# Editing a minibinder against Adf-1

The target is transcription factor Adf-1 from Eumeta variegata, possibly a single domain of it.

Target sequence: MTDDLIELVRQRKVIYDSKCKDYKDHFMRNAAWEEIAEILEQPVNKCKDDWAKLRNAFASALKRRRNKKSGQAAAALVPWKYEESLSFLLPYMECRSTKQM

Starting minibinder sequence: SPNEEFKKVRRKLREHIARLFEAGASEEYIDRQWEAHNKIGMAKFEIRQRFKEAEKKGDKKEMEKLEAELRRLIRILQLLVDGKLEEAEKLI

Predicted complex (target, then binder):
């Protein structure tokens, strides 16, 4: 249910917005994860772990695109499966988002 | 269904806790509410797993027991929503 996890996270900005640092945001982030876990019928830590893997894979896919942009035709690269569905992360992927999602 | 009712009341509890935070309730009270919320969520997950196993075995007695346990969790959630934290904590 990877597509379901991605969509549930997309709906809950507090999970991926690096500007959400206050105690209220920490509370709201925890509440968001408990709701996602309930909907997916999975342990909350599994949902968080699966998301971390997806976010890291997305960051890696972006890095591959940047590293190859100057020397290789884009058509020669096979896009990673979830690259488009995770594109909502792009505004949040600067140096801070990778540490707090 | 009891599963849908559980989700509904648990969502009401999250909304209740958010209102307590906005109203300036103590961090200790909010943390106790949140801890109870999460313990009940884990208990429900465990009930769900046991129900799936009982269903595979055709164990109707265990299935009925687990549904009663889930209804008990719903009542505890309602106590929390109603502001009866200490009463709910005794039952968890």
């Amino acid at each position: 249910m990877t597509d379901d996890l991605i969509e549930l996270v997309r709906q809950r900005k507090v999970i991926y917005d690096s500007k959400c640092k206050d105690y209220k945001d920490h509370f709201m982030r925890n509440a968001a994860w408990e709701e996602i876990a309930e909907i997916l019928e999975q342990p909350v830590n599994k949902c968080k772990d699966d998301w971390a893997k997806l976010r890291n894979a997305f960051a890696s896919a972006l890095k591959r695109r940047r590293n190859k942009k100057s020397g290789q035709a884009a058509a020669a690269l096979v896009p990673w499966k979830y690259e488009e569905s995770l594109s909502f992360l792009l505004p949040y992927m600067e140096c801070r988002s990778t540490k707090q999602m | 269904s009891p599963n849908e009712e559980f989700k509904k009341v648990r969502r009401k509890l999250r909304e209740h806790i958010a209102r307590l935070f906005e109203a300036g309730a103590s961090e200790e009270y909010i943390d106790r509410q949140w801890e109870a919320h999460n313990k009940i969520g884990m208990a429900k997950f465990e009930i769900r797993q046991r129900f799936k196993e009982a269903e595979k075995k055709g164990d109707k007695k265990e299935m009925e027991k687990l549904e009663a346990e889930l209804r008990r969790l719903i009542r505890i959630l309602q106590l929390l929503v109603d502001g009866k934290l200490e009463e709910a904590e005794k039952l968890i």

All structures and effects described here come from computation, and none was measured in an experiment.

## Trial 1: R10K and I17L

Together, R10K and I17L in the binder's first helix are predicted to be advantageous. R10 forms salt bridges with target E34 and E38, whereas K10 keeps only the one to E34. L17, like the isoleucine before it, rests against target F27.

The binder also settles into a different position. Its F21 and I30 now reach target F27 and its R14 pairs with target E34, while its N38 leaves that glutamate. Fuller coverage of the F27 ring may explain the gain, but neither edit can be credited alone. The double variant becomes the current lead.

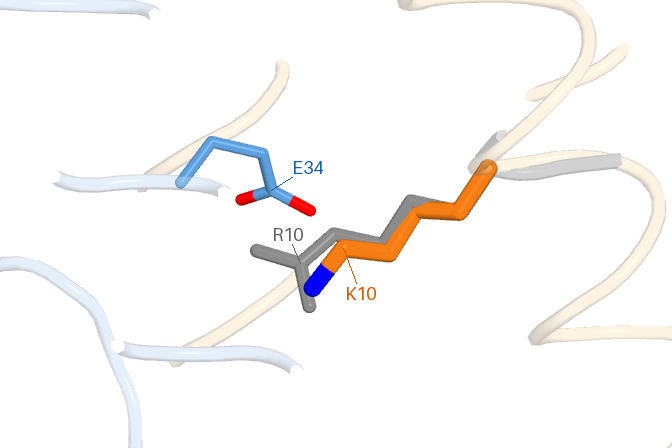
R10K near target E34, with the old binder laid onto the new pose, the old side chain in gray, the new one in orange and the target in blue. Only one of the repeated predictions is pictured each time, with dashes for its possible hydrogen bonds; the text counts only contacts that most of the models share.

## Trial 2: D31Y

D31Y, in the binder's second helix, is predicted to be damaging. In the current lead, D31 makes a hydrogen bond to target H26. With tyrosine there, the complex can no longer be modelled with confidence. A short carboxylate is a good partner for histidine, and a bulky ring probably cannot reproduce that geometry. D31 stays.

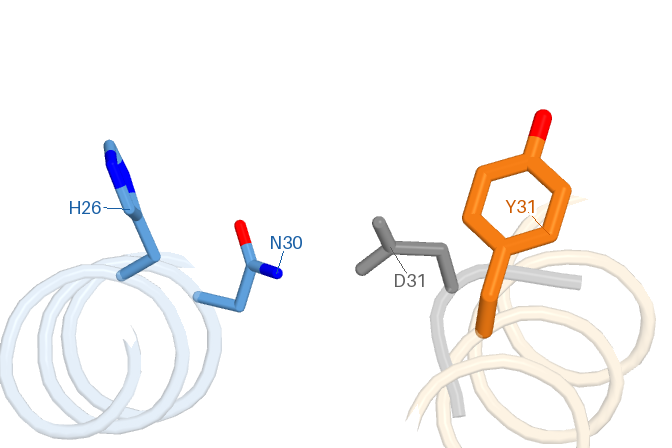
D31Y with target H26 and N30.

## Trial 3: F21R

The first-helix edit F21R is predicted to be advantageous. F21 lies against target Y23, K24 and F27. Arginine gives up Y23 and K24, keeps F27 and adds a salt bridge to D25 in a target loop. Elsewhere, binder E27 loses touch with target Y23, and binder H37 loses a hydrogen bond to target E34.

Arginine seems to suit this spot because its long side chain can lie along an aromatic ring while delivering a positive charge to a nearby acid. R21 joins the current lead.

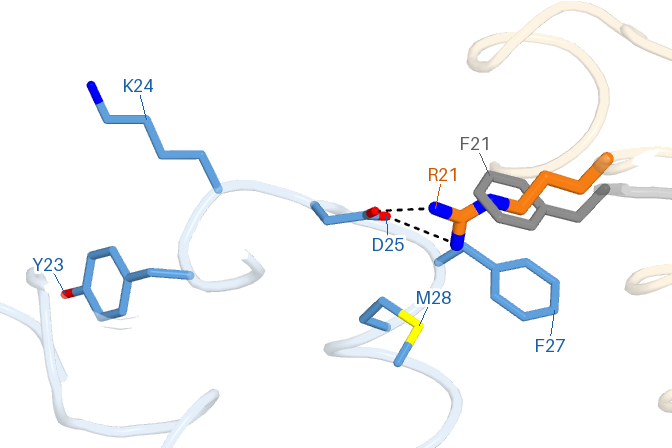
F21R with target Y23, K24, D25, F27 and M28.

## Trial 4: L17A

Trimming the binder's first helix with L17A is predicted to be severely damaging. L17 only grazes target F27 in the current lead, yet the alanine variant yields no reliable model of the complex. So faint a contact does not explain so large a loss. The leucine may support the binder's own helices or help shape the nonpolar surface around F27. It is retained.

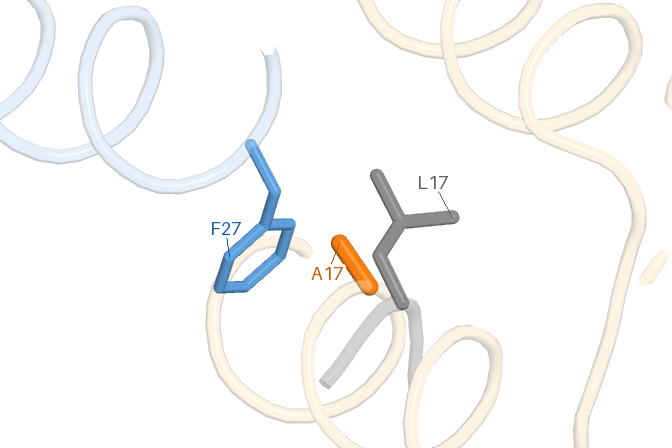
L17A beside target F27.

## Trial 5: W34Y

W34Y is predicted to be highly damaging. From the binder's second helix, W34 spreads across target F27, N30, A31 and E34, covering about two turns of a target helix. With tyrosine, the binder has no dependable placement. The likely reason is that a single ring with a polar hydroxyl cannot fill the space taken by tryptophan's broad double ring. The current lead keeps W34.

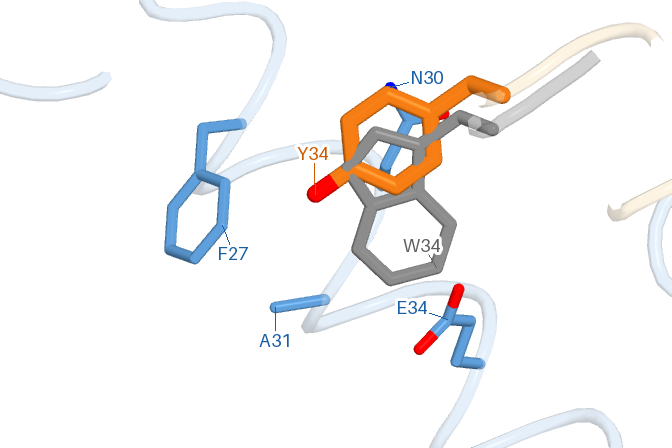
W34Y with target F27, N30, A31 and E34.

## Trial 6: I30Y

For I30Y, also in the binder's second helix, the prediction is a strongly damaging effect. Both isoleucine and tyrosine contact target F27, and binder A18 now touches it too. However, binder W34 loses its contacts with target F27 and A31, and binder H37 comes away from target E34.

The larger ring appears to crowd out the tryptophan one turn along. An edit can thus preserve its own contact while disrupting those of its neighbours. I30 remains.

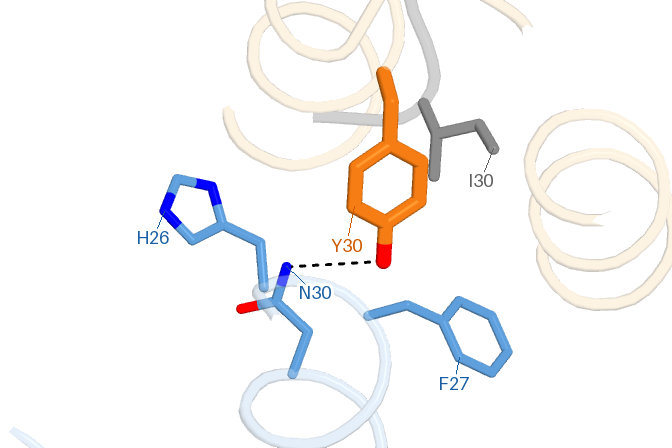
I30Y with target H26, F27 and N30.

## Trial 7: F45Y

Farther along the binder's second helix, F45Y is predicted to be advantageous. F45 sits against Q42 and P43 in a target loop. Tyrosine keeps both and also reaches target K46. Aromatic rings fit well against proline, and the added hydroxyl plausibly suits the polar surroundings of glutamine and lysine, although no new hydrogen bond appears. Y45 is carried forward.

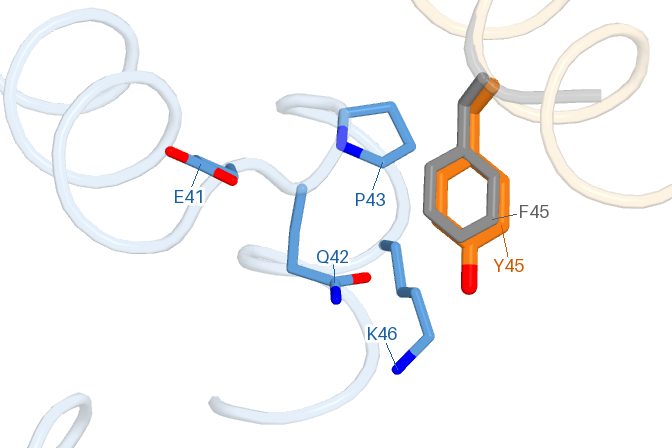
F45Y with target E41, Q42, P43 and K46.

## Trial 8: R72Y

R72Y is predicted to be tolerated, with essentially no change from the current lead. This position lies in the binder's third helix, and neither arginine nor tyrosine makes a lasting contact with the target. That probably explains why so different a side chain matters so little. The edit is not adopted.

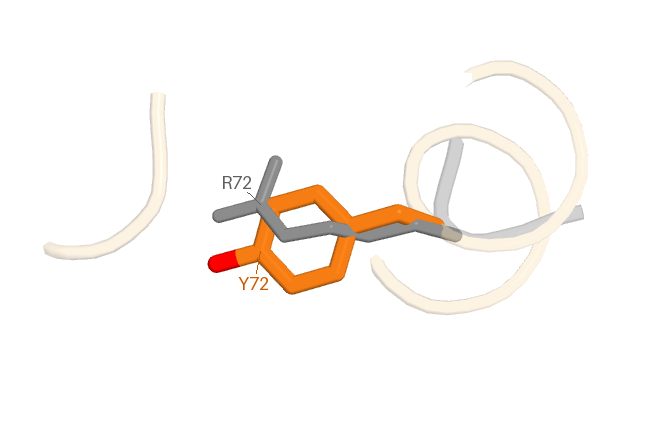
R72Y, with no target residue close enough to be drawn.

## Trial 9: L17I and W34Y

Combining L17I with W34Y is predicted to be severely damaging. In the current lead, L17 brushes target F27, while W34 covers target F27, N30, A31 and E34. The double variant cannot be placed on the target with confidence.

W34Y alone had a similar effect on an earlier lead, and the starting design carried I17, so losing the tryptophan is the likelier cause. The trial does not isolate L17I. Neither edit is kept.

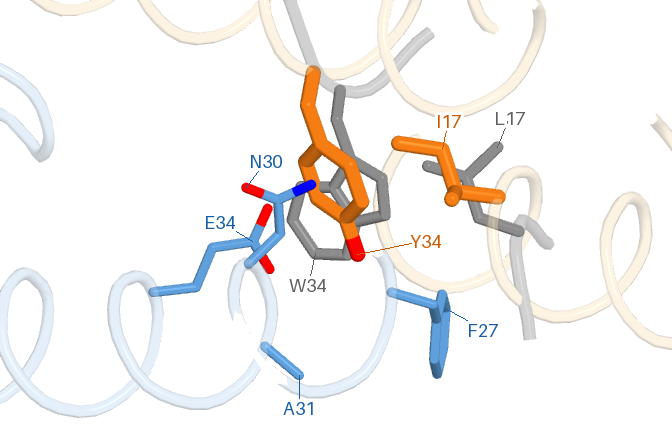
W34Y and L17I with target F27, N30, A31 and E34.

## Trial 10: R21L, E27G and D31R

As a set, R21L, E27G and D31R are predicted to be damaging. L21 touches target Y23, K24 and F27 but cannot form arginine's salt bridge to target D25. Binder E27 leans on target H26, with its charge close to the like charge of target D25. Glycine removes that repulsion along with the H26 contact, and only skims target Y23. R31 loses the aspartate's hydrogen bond to target H26 and finds no stable partner.

The binder moves as well. Its K10, R14 and L17 gain contacts with target E38, A31 and F27 respectively. Its R14 loses the salt bridge to target E34, and its N38 and M42 part from target V44 and P43. The lost polar pairings are a plausible cost, and glycine can weaken a helix, but the effects cannot be separated. The current lead stands.

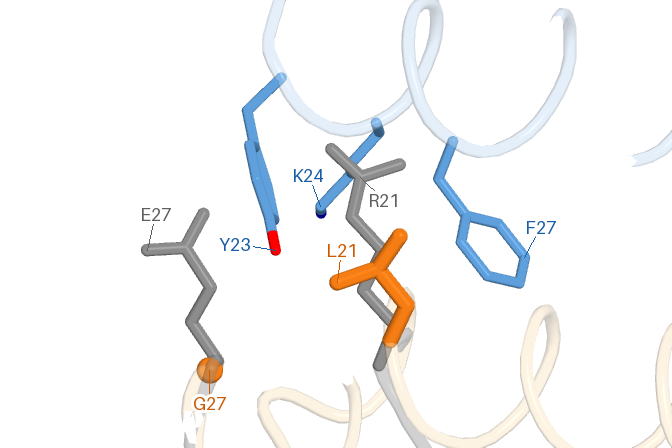
R21L and E27G with target Y23, K24 and F27, the old binder laid onto the new pose.

## Trial 11: A18L, H37L and M42Y

A18L, H37L and M42Y are jointly predicted to be advantageous. In the binder's first helix, A18 hardly reaches target F27, whereas L18 sits against it. In the second helix, L37 takes over histidine's contact with target E34, and Y42 takes over methionine's contact with target P43.

Binder L17 now engages target F27 more fully. Binder K10 rests against target E34 and gains a salt bridge to target E38, while binder R14 loses its bridges to both. Closer nonpolar packing around F27 and a ring against the proline could each contribute, though no edit is tested alone. All three enter the current lead.

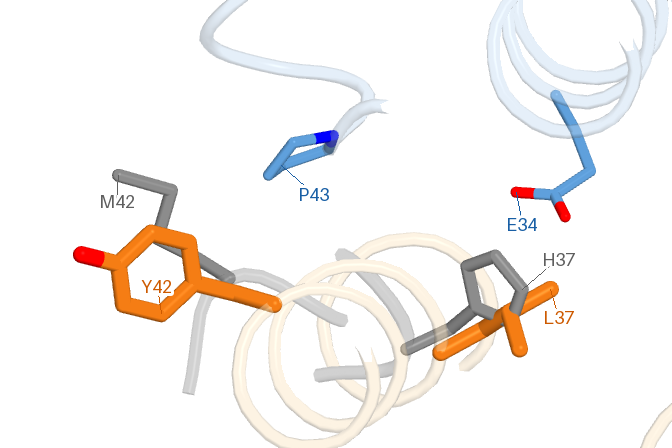
M42Y and H37L with target E34 and P43.

## Trial 12: D31Y and R48E

The second-helix pair D31Y and R48E is predicted to be damaging. Y31 gives up the aspartate's packing and hydrogen bond with target H26, and binder E27 slips off that histidine too. Reversing the charge of R48 removes its salt bridge to target E41. Neither new side chain holds on to the target, although binder R14 regains a bridge to target E38.

D31Y was already unfavorable alone in trial 2, so it may account for the result without any contribution from R48E. Both are discarded.

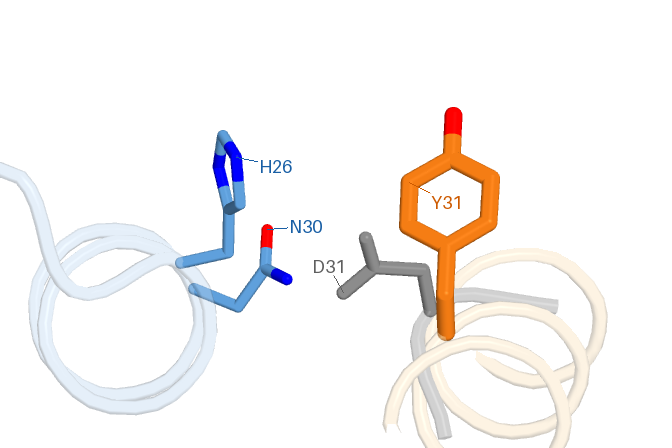
D31Y with target H26 and N30.

## Trial 13: K7H

Near the start of the binder's first helix, K7H is predicted to be tolerated, leaving the design about level. K7 makes only marginal contact with target E38, while histidine lies against it and forms a hydrogen bond. The added contact brings no clear benefit, perhaps because it replaces a positive charge near an acidic surface. The current lead retains K7.

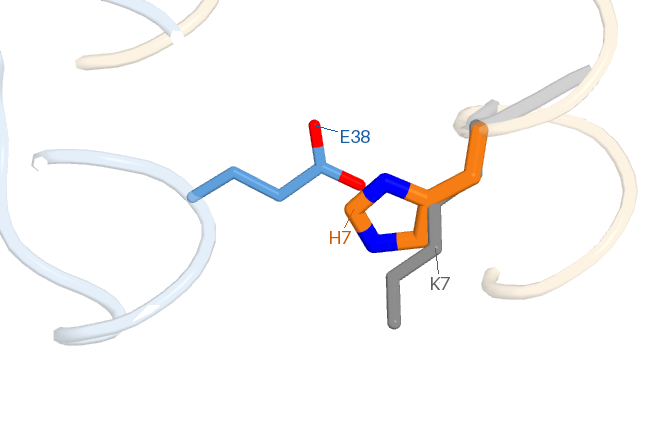
K7H beside target E38.

## Trial 14: R48G

R48G is predicted to be tolerated, with no appreciable gain or loss. Binder R48 forms a salt bridge to E41 in a target loop, and glycine leaves that glutamate without this partner. The bridge therefore seems to add little, as is common for ion pairs exposed to water. This also points toward D31Y as the main cost in trial 12, though glutamate and glycine need not behave alike. R48 stays.

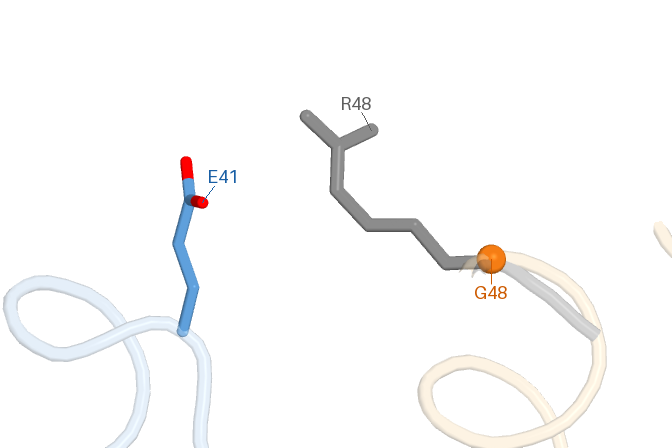
R48G beside target E41.

## Trial 15: E27T and L37I

Made together in the binder's second helix, E27T and L37I are predicted to be damaging. E27 rests on target H26, but the shorter threonine keeps no consistent contact. L37 lies against target E34, which isoleucine only just reaches. Both replacements branch close to the backbone, which may limit their reach and is less favorable in a helix. Their separate effects are unknown, and neither is carried forward.

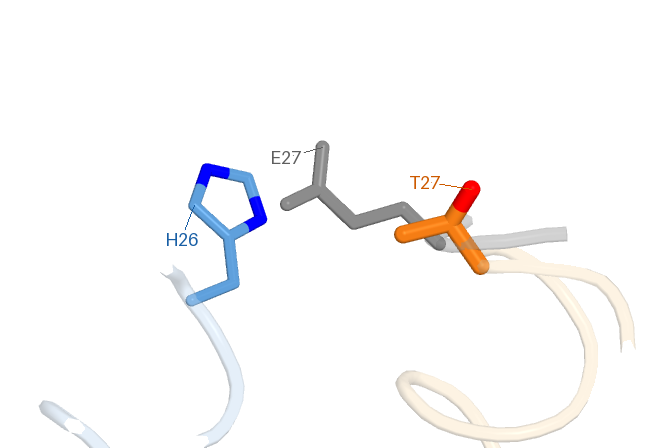
E27T beside target H26.

## Trial 16: L18I

In the binder's first helix, L18I is predicted to be tolerated and makes little difference. Leucine and isoleucine both contact target F27, suggesting that either shape supplies enough nonpolar surface here. The current lead keeps L18.

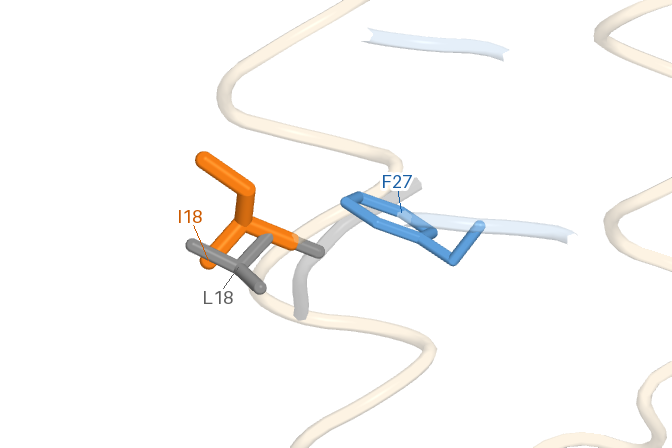
L18I beside target F27.

## The final design

The best design overall is the one from trial 11, carrying R10K, I17L, A18L, F21R, H37L, M42Y and F45Y. It is predicted to be far better than the starting design, and its interface is modelled with confidence.

Final minibinder sequence: SPNEEFKKVKRKLREHLLRLREAGASEEYIDRQWEALNKIGYAKYEIRQRFKEAEKKGDKKEMEKLEAELRRLIRILQLLVDGKLEEAEKLI

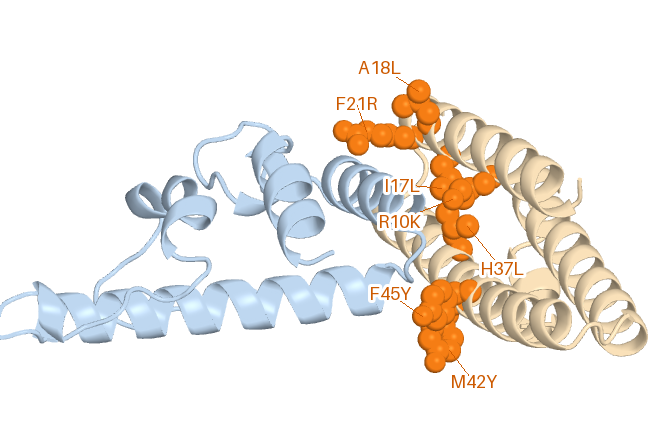
The whole final complex, with the target in pale blue, the binder in pale orange and the side chains that differ from the start as orange spheres.

## What this target wants from a binder

The predictions favor a snug, largely nonpolar surround for target F27. The binder supplies it with leucine at 17, leucine or isoleucine at 18, isoleucine at 30 and tryptophan at 34, which also spans target N30, A31 and E34.

Around this core, they favor well-placed charges: binder R21 beside target D25 and F27, binder D31 hydrogen bonding to target H26, and binder K10 facing target E34 and E38. Binder E27 against target H26 and binder L37 against target E34 are worth retaining, although they, like K10, were only tested alongside other edits.

At the other end of the interface, the predictions favor tyrosine at binder position 45 against target Q42 and P43. Binder Y42 and N38 add contacts with target P43 and V44, with untested individual value. Binder positions 7, 48 and 72 appear more permissive, at least for histidine, glycine and tyrosine respectively.

The changes to avoid in the binder are shrinking L17 to alanine, replacing W34 with tyrosine, crowding position 30 with a large ring and trading D31 for a bulky side chain that loses its bond to target H26.